# Designing an antibody Fv against a Bacillota DUF4176 protein

This site on a DUF4176 domain-containing protein from Bacillota asks a binder to handle charge and hydrophobic surface side by side. One loop presents a lysine, an isoleucine, a proline and an aspartate in a row, while a nearby helix mixes nonpolar side chains with an arginine. Covering the greasy parts risks burying polar groups without partners.

Target sequence: MLEGLLPVGSVVRLRGGEKLVMIAGFYQATKIPDSPVFDYAGLPYPVGYLDADQMLLFDQGQIEEVFFTGFLNDEGKEFMARIEKLADEVKNG

Starting Fv: VH: QVQLVQSGAEVAKPGTSVKLSCKASGYISTSDYMQWVKQRPGQGLEWIGTILPGNGESGYAQKFQGKATLTADKSSKTVYMHLSSLASEDSAVYYCAREQASFDDSMDYWGQGTSVTVSS VL: DIVMTQSHLSMSTSLGDPVSITCKASQDILFNLAWYQQKPGQSPRRLIYSAFNRDIGVPDRFTGSGAGTDFTFTISSVQAEDLAVYYCQQGLFGRTTFGGGTKLEIK

The two are predicted to dock like this:
Amino acid sequence: MLEGLLPVGSVVRLRGGEKLVMIAGFYQATKIPDSPVFDYAGLPYPVGYLDADQMLLFDQGQIEEVFFTGFLNDEGKEFMARIEKLADEVKNG
Amino acid sequence: QVQLVQSGAEVAKPGTSVKLSCKASGYISTSDYMQWVKQRPGQGLEWIGTILPGNGESGYAQKFQGKATLTADKSSKTVYMHLSSLASEDSAVYYCAREQASFDDSMDYWGQGTSVTVSS
Amino acid sequence: DIVMTQSHLSMSTSLGDPVSITCKASQDILFNLAWYQQKPGQSPRRLIYSAFNRDIGVPDRFTGSGAGTDFTFTISSVQAEDLAVYYCQQGLFGRTTFGGGTKLEIK
Repeated sequence: MLEGLLPVGSVVRLRGGEKLVMIAGFYQATKIPDSPVFDYAGLPYPVGYLDADQMLLFDQGQIEEVFFTGFLNDEGKEFMARIEKLADEVKNG
Repeated sequence: QVQLVQSGAEVAKPGTSVKLSCKASGYISTSDYMQWVKQRPGQGLEWIGTILPGNGESGYAQKFQGKATLTADKSSKTVYMHLSSLASEDSAVYYCAREQASFDDSMDYWGQGTSVTVSS
Repeated sequence: DIVMTQSHLSMSTSLGDPVSITCKASQDILFNLAWYQQKPGQSPRRLIYSAFNRDIGVPDRFTGSGAGTDFTFTISSVQAEDLAVYYCQQGLFGRTTFGGGTKLEIK
């Protein structure tokens, strides 16, 4: 069971998929207003970014396995706190 | 190398409608978004709405819900904005602008603008 | 809606002087801020995206800074061709809003 968001650089596998995904962003939606907001934006591992068409949007509940937890220093912890607060305002506002 | 070419100026009577076009040329992805922006004479920029031409999905600022309708013809790389029930406050220059499907949320290429004048 | 406020409608400066234009967001928008230049009779042109990245072809006298709610756009040495209206903009979650614009004038 995951508690809190994983930092960027984390590598996971999603339910129903075999390909690994690297977490690259948070609280992403398509650029159409009122679209669902997902917990993460991810990139296919090990390929990385090729173009936006290959970016995956997913929620924490879709993560089946965590292979690597990304680097997290004091700056990263502060950012995670800010983004979690922003997400609460978007999802509940 | 992206170019956005908009249709010519419109003069219309109140209560009528107008359909503006924005044609993209150069390298543009089906995942790129087209934004529409209004600017009244001497005033600032006002966002109208967004369309993803690849699938036709669109969304609008609350103020323009029911006023503007965005459609796309992806084979010709053209998007359209229909403005209904024209009134004097609709007199403005209307811009289309491309927003890449990327982490930033801004518009890197803009059309030349289309002037709409609503006169009685 | 996220309100973007540019507190000055206009600013006067002299050629060669630095100038800074401010923009305040009504809530935390992280680095999701762009700056546009609109010269008289022209379409807007993006100068800065993601708060501090210059677009290709934008002179290095133009810089952006800030994060969260408070952002600044700076021209280090104003030139005659910099006469324009400058707008800030955010687009978080597919809902774009612009600041009201700041007109730069030469004394």

Nothing here is measured: the structures are predicted, and every change in binding is a computational model's assessment of them. Binder residues carry H: or L: for the heavy or light chain, and target residues have no prefix. Numbering is sequential along each chain.

In the starting model, the heavy-chain loops and CDR-L3 surround the target loop from Lys31 to Asp34, and the light chain also covers the helical face from Phe79 to Val90. Each mutant is built from and compared with the parent, meaning the best design so far.

## H:T30P

The replacement H:T30P in CDR-H1 leaves predicted binding essentially unchanged. The threonine has no steady target contact, and the proline only grazes Asp53. With no interaction to lose, this position seems to tolerate a more rigid residue. The parent is kept.

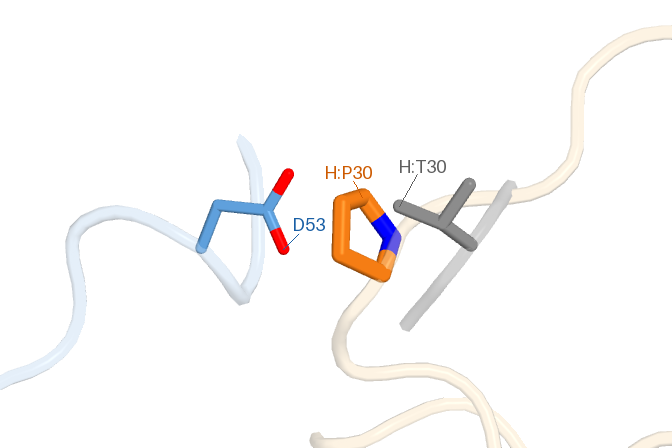
H:T30P beside target Asp53, with the old side chain gray, the new one orange and the target blue, as in all close-ups. The close-ups each come from a single predicted structure, whose polar contacts are dashed; the discussion ignores those that don't recur across predictions.

## H:Y33W, H:S102Y and H:D105S

Combining H:Y33W in CDR-H1 with H:S102Y and H:D105S in CDR-H3 greatly reduces predicted binding. In the parent, all three positions engage Lys31. H:Tyr33 hydrogen-bonds to its backbone and lies against it and Ile32, H:Ser102 makes a backbone hydrogen bond, and H:Asp105 forms a salt bridge. The mutant cannot be placed reliably, so crowding by larger rings and loss of the charge pair are only possible causes.

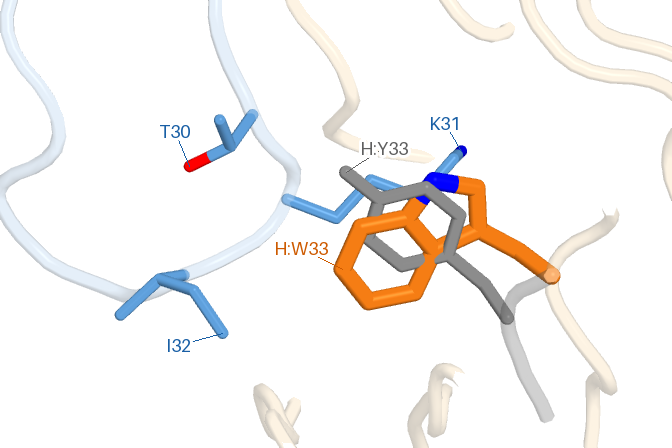
H:Y33W with target Thr30, Lys31 and Ile32.

## H:E99D, H:S102G and L:R95Y

With H:E99D and H:S102G in CDR-H3 and L:R95Y in CDR-L3, the prediction is about level with the parent. The shorter H:Asp99 keeps the packing and salt bridge with Lys31. Position H:102 loses its backbone hydrogen bond to that lysine, but H:Gln100 gains one. L:Tyr95 still covers Pro33 and trades the arginine's salt bridge with Asp34 for packing and a hydrogen bond. These exchanges may cancel out, and none is carried forward.

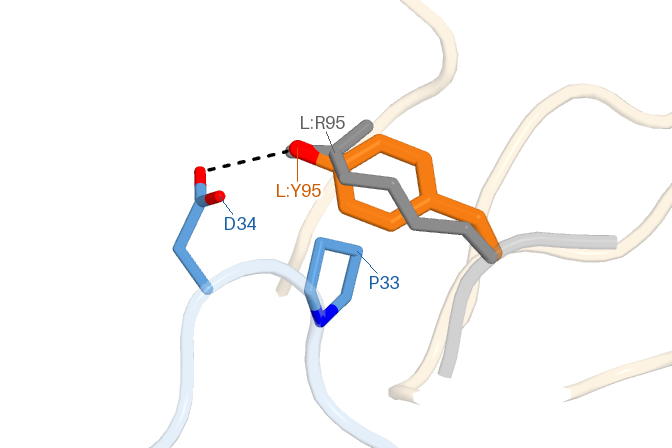
L:R95Y with target Pro33 and Asp34.

## H:Y33F, H:E57P and L:D28G

The mutant carrying H:Y33F, H:E57P and L:D28G is strongly disfavored by the calculation. Phenylalanine lacks the hydroxyl of H:Tyr33, a hydrogen-bond partner of the Lys31 backbone. Proline replaces a CDR-H2 glutamate that rests on Ile32, and glycine removes the CDR-L1 carboxylate paired with Arg82. No dependable complex emerges, and the three effects cannot be separated.

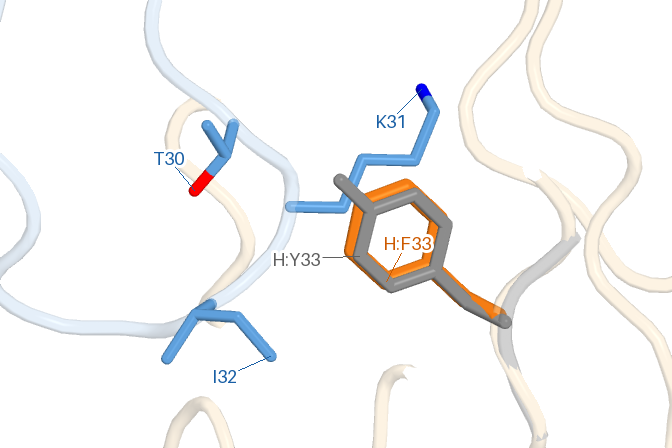
H:Y33F laid onto the parent's pose, with target Thr30, Lys31 and Ile32.

## H:T50S

H:T50S, in CDR-H2, comes out behind in the prediction. Threonine sits against Ile32, whereas serine, one methyl group smaller, hydrogen-bonds to the Lys31 backbone instead. H:Asp104 also loses its backbone hydrogen bond to Lys31. The new polar contact apparently fails to repay these losses, and threonine stays.

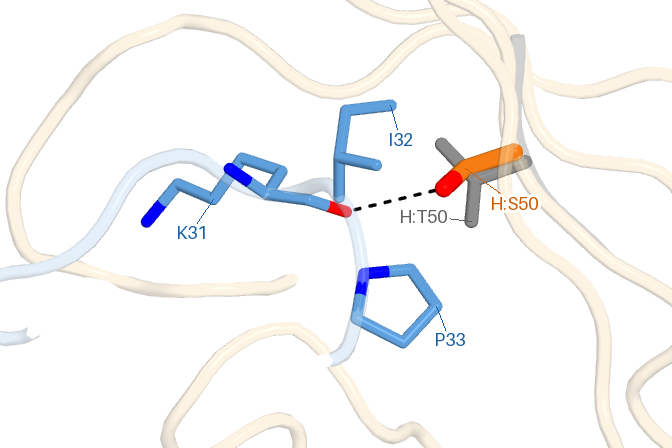
H:T50S with target Lys31, Ile32 and Pro33.

## H:Y33Q, H:S58D and H:S102D

Together, H:Y33Q, H:S58D and H:S102D, one in each heavy-chain CDR, reduce predicted binding sharply. Glutamine removes the ring that covers Lys31 and Ile32. The aspartates add charge where H:Ser58 skims Ile32 and where H:Ser102 makes its backbone bond to Lys31. Lost packing and the cost of burying carboxylates are both plausible, but the mutant's placement is too uncertain to tell.

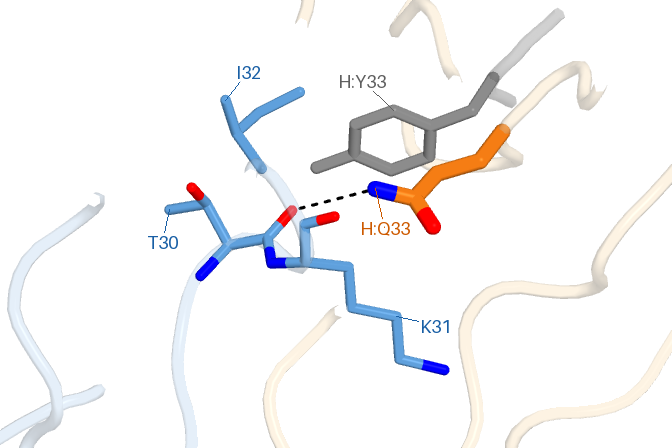
H:Y33Q with target Thr30, Lys31 and Ile32.

## L:F93Y

L:F93Y in CDR-L3 improves predicted binding. Phenylalanine already contacts Tyr27, Val37 and Val90. Tyrosine keeps these, adds Ala29, Leu86 and Ala87, and hydrogen-bonds to the Tyr27 backbone. The likely advantage is that the ring still suits a largely nonpolar patch while its hydroxyl satisfies a backbone polar group there. This mutant becomes the parent.

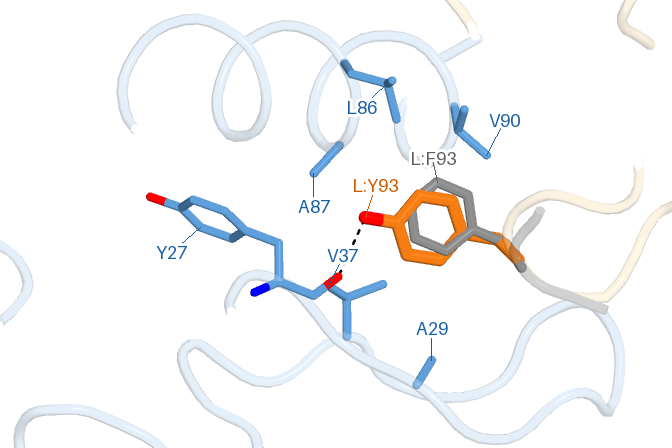
L:F93Y with target Tyr27, Ala29, Val37, Leu86, Ala87 and Val90.

## H:A101G

The CDR-H3 replacement H:A101G is disfavored by the calculation. Both residues make only glancing contacts, including with Lys31 and Ala52. Elsewhere, H:Thr30 gains a hydrogen bond to Asp53, but L:Leu30 loses its packing with Phe79, L:Leu92 its packing with Leu86, and L:Tyr93 its bond to Tyr27. A more flexible loop may shift how the Fv sits. Alanine is retained.

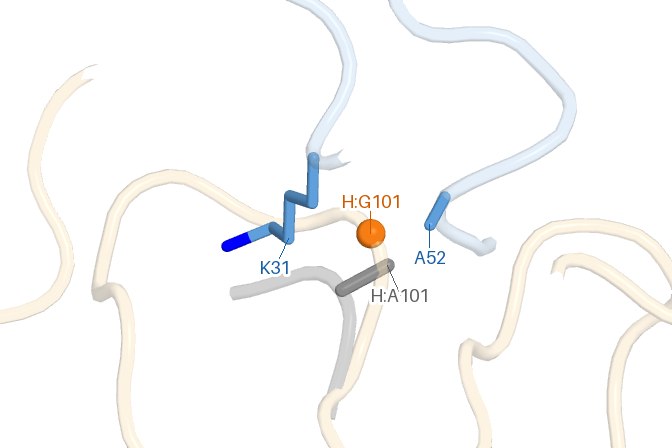
H:A101G with target Lys31 and Ala52.

## H:G59K

H:G59K in CDR-H2 falls far behind the parent in the prediction. The glycine lies just within reach of Ile32 and Pro33, and the lysine mutant has no trustworthy bound arrangement. A long, charged side chain probably finds too little room beside these nonpolar residues.

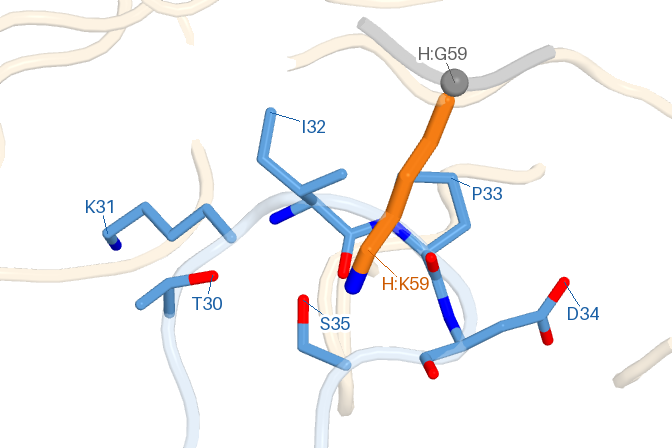
H:G59K laid onto the parent's pose, with target Thr30 through Ser35.

## H:S58T

With H:S58T, also in CDR-H2, predicted binding is greatly reduced. Serine and threonine each merely brush Ile32, so the local contacts do not explain the result. Across the interface, L:Leu30 loses its packing against Phe79 and Arg82, and L:Leu92 against Leu86, while L:Phe31 picks up Phe79. The branched side chain may disturb the fit indirectly. The parent stands.

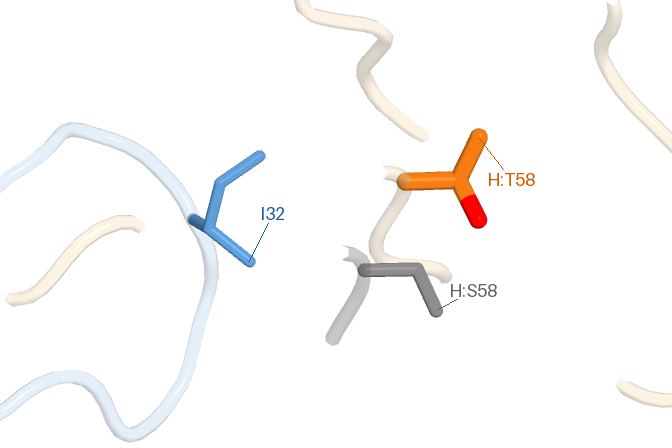
H:S58T with target Ile32.

## H:S31D, H:S102D and L:G94P

The combination of H:S31D, H:S102D and L:G94P is heavily disfavored by the calculation. In the parent, H:Ser31 of CDR-H1 hydrogen-bonds to Asp53, H:Ser102 bonds to Lys31, and L:Gly94 of CDR-L3 lightly touches Lys31, Ile32 and Pro33. An aspartate facing Asp53 could be repelled, and proline could strain or crowd CDR-L3. Both ideas remain conjecture, since the mutant has no reliable docked structure.

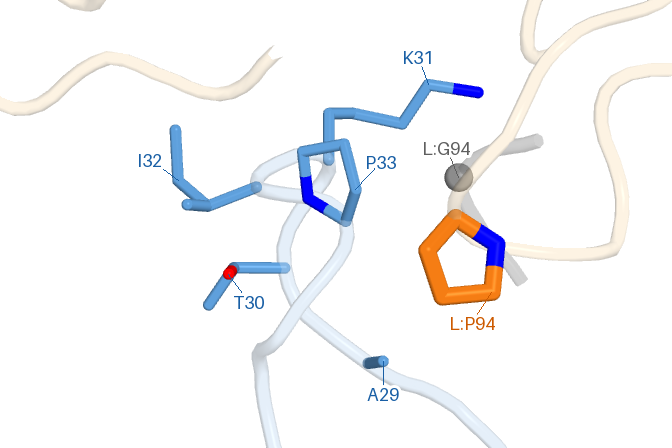
L:G94P with target Ala29 through Pro33.

## H:L52F, H:S58W and H:E99Y

Introducing H:L52F and H:S58W in CDR-H2 along with H:E99Y in CDR-H3 causes a large drop in predicted binding. H:Leu52 and H:Ser58 scarcely reach Ile32 in the parent, while H:Glu99 lies against Lys31 and pairs with its charge. The model cannot settle on a placement for the mutant. Three new aromatic side chains may be too much bulk around this loop.

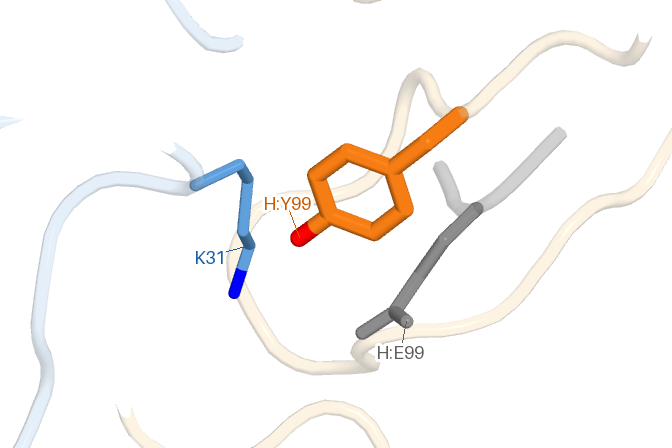
H:E99Y with target Lys31.

## H:E99M, H:S102G and L:R95H

The mutant with H:E99M, H:S102G and L:R95H comes out ahead in the prediction. In CDR-H3, H:Met99 gives up the salt bridge but still lies along Lys31, which keeps H:Asp105 as a charge partner, and H:Gly102 preserves the serine's backbone hydrogen bond. In CDR-L3, L:His95 stays against Pro33 and meets Asp34 with a hydrogen bond in place of a salt bridge. H:Ser29 also gains a hydrogen bond to Asp53, and H:Phe103 extends its packing to Gly25.

Methionine may suit the hydrocarbon stem of the lysine, and two fewer charged side chains may make the surface easier to strip of water. No single replacement can take the credit, and all three join L:Tyr93 in the new parent.

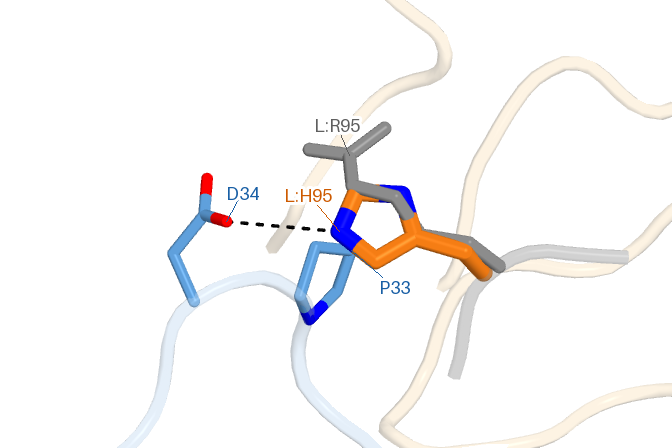
L:R95H with target Pro33 and Asp34.

## H:T30P in the current parent

Repeated in this background, H:T30P again makes no appreciable difference to predicted binding. Threonine still lacks a steady partner and proline only just reaches Asp53, consistent with a peripheral position. The replacement is not adopted.

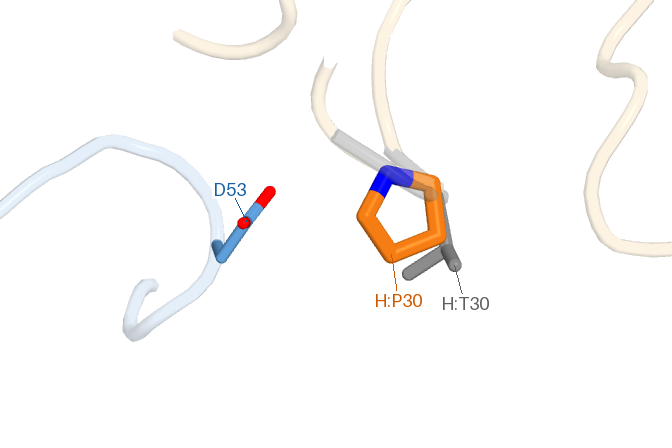
H:T30P with target Asp53.

## L:Y93F

The reversion L:Y93F reduces predicted binding. Phenylalanine keeps Val37, Leu86, Ala87 and Val90 but loses both the hydrogen bond and the packing with Tyr27, and L:Leu30 no longer rests on Arg82. The comparison now points the same way in two backgrounds, which supports a role for the hydroxyl. Tyrosine remains.

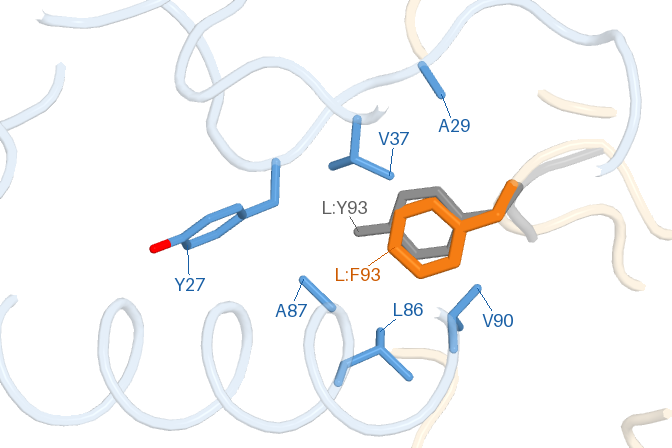
L:Y93F with target Tyr27, Ala29, Val37, Leu86, Ala87 and Val90.

## H:Q100K

H:Q100K in CDR-H3 is roughly neutral in the calculation. Either residue hydrogen-bonds to Lys31 through its backbone, which may explain why the swap matters little. Elsewhere, H:Ser31 loses its bond to Asp53, and H:Asp32 comes close to that like-charged residue, without an evident net penalty. The parent keeps glutamine.

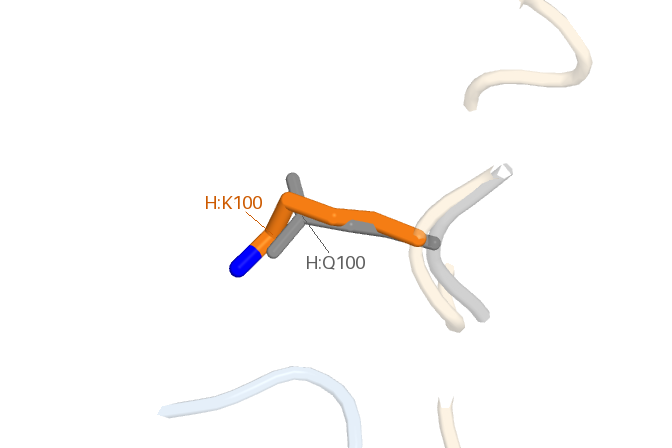
H:Q100K, with no target residue close enough to be drawn.

## The design with L:F93Y, H:E99M, H:S102G and L:R95H

The best design overall carries these four replacements. Its predicted binding is greatly improved over the start, and its interface is modelled with moderate confidence.

Final Fv: VH: QVQLVQSGAEVAKPGTSVKLSCKASGYISTSDYMQWVKQRPGQGLEWIGTILPGNGESGYAQKFQGKATLTADKSSKTVYMHLSSLASEDSAVYYCARMQAGFDDSMDYWGQGTSVTVSS VL: DIVMTQSHLSMSTSLGDPVSITCKASQDILFNLAWYQQKPGQSPRRLIYSAFNRDIGVPDRFTGSGAGTDFTFTISSVQAEDLAVYYCQQGLYGHTTFGGGTKLEIK

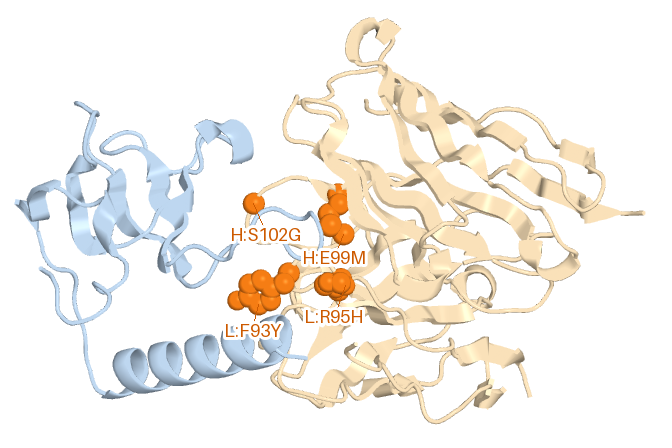
The whole final complex, with the target pale blue, the binder pale orange and side chains that differ from the start as orange spheres.

## What the predictions favor at this site

Around Lys31, the predictions favor a mix of packing and hydrogen bonds: H:Tyr33 and H:Met99 alongside it, backbone bonds from H:Gln100, H:Gly102 and H:Asp104, and a carboxylate at H:Asp105. Ile32 and Pro33 take nonpolar contact from H:Trp47 and H:Thr50, where threonine is preferred to serine. L:His95 offers Pro33 a ring and Asp34 a hydrogen bond. Nearby, H:Phe103 covers the patch around Ala24 and Met55, and H:Ser29 and H:Ser31 are small polar partners for Asp53.

On the helical side, the favored design sets L:Leu30 and L:Leu92 against the nonpolar face and pairs L:Asp28 with Arg82. The best-supported single preference is tyrosine at L:93, which combines aromatic packing with a hydrogen bond to the Tyr27 backbone.

The calculations argue against lysine at H:59, threonine at H:58 and glycine at H:101, so a position with little target contact is not necessarily free to change. They also disfavor every mutant that replaces H:Tyr33 or puts tyrosine or aspartate at H:102, although those replacements appear only in combinations. Around the target loop, the safer predicted choice is to keep small residues small and preserve the existing packing.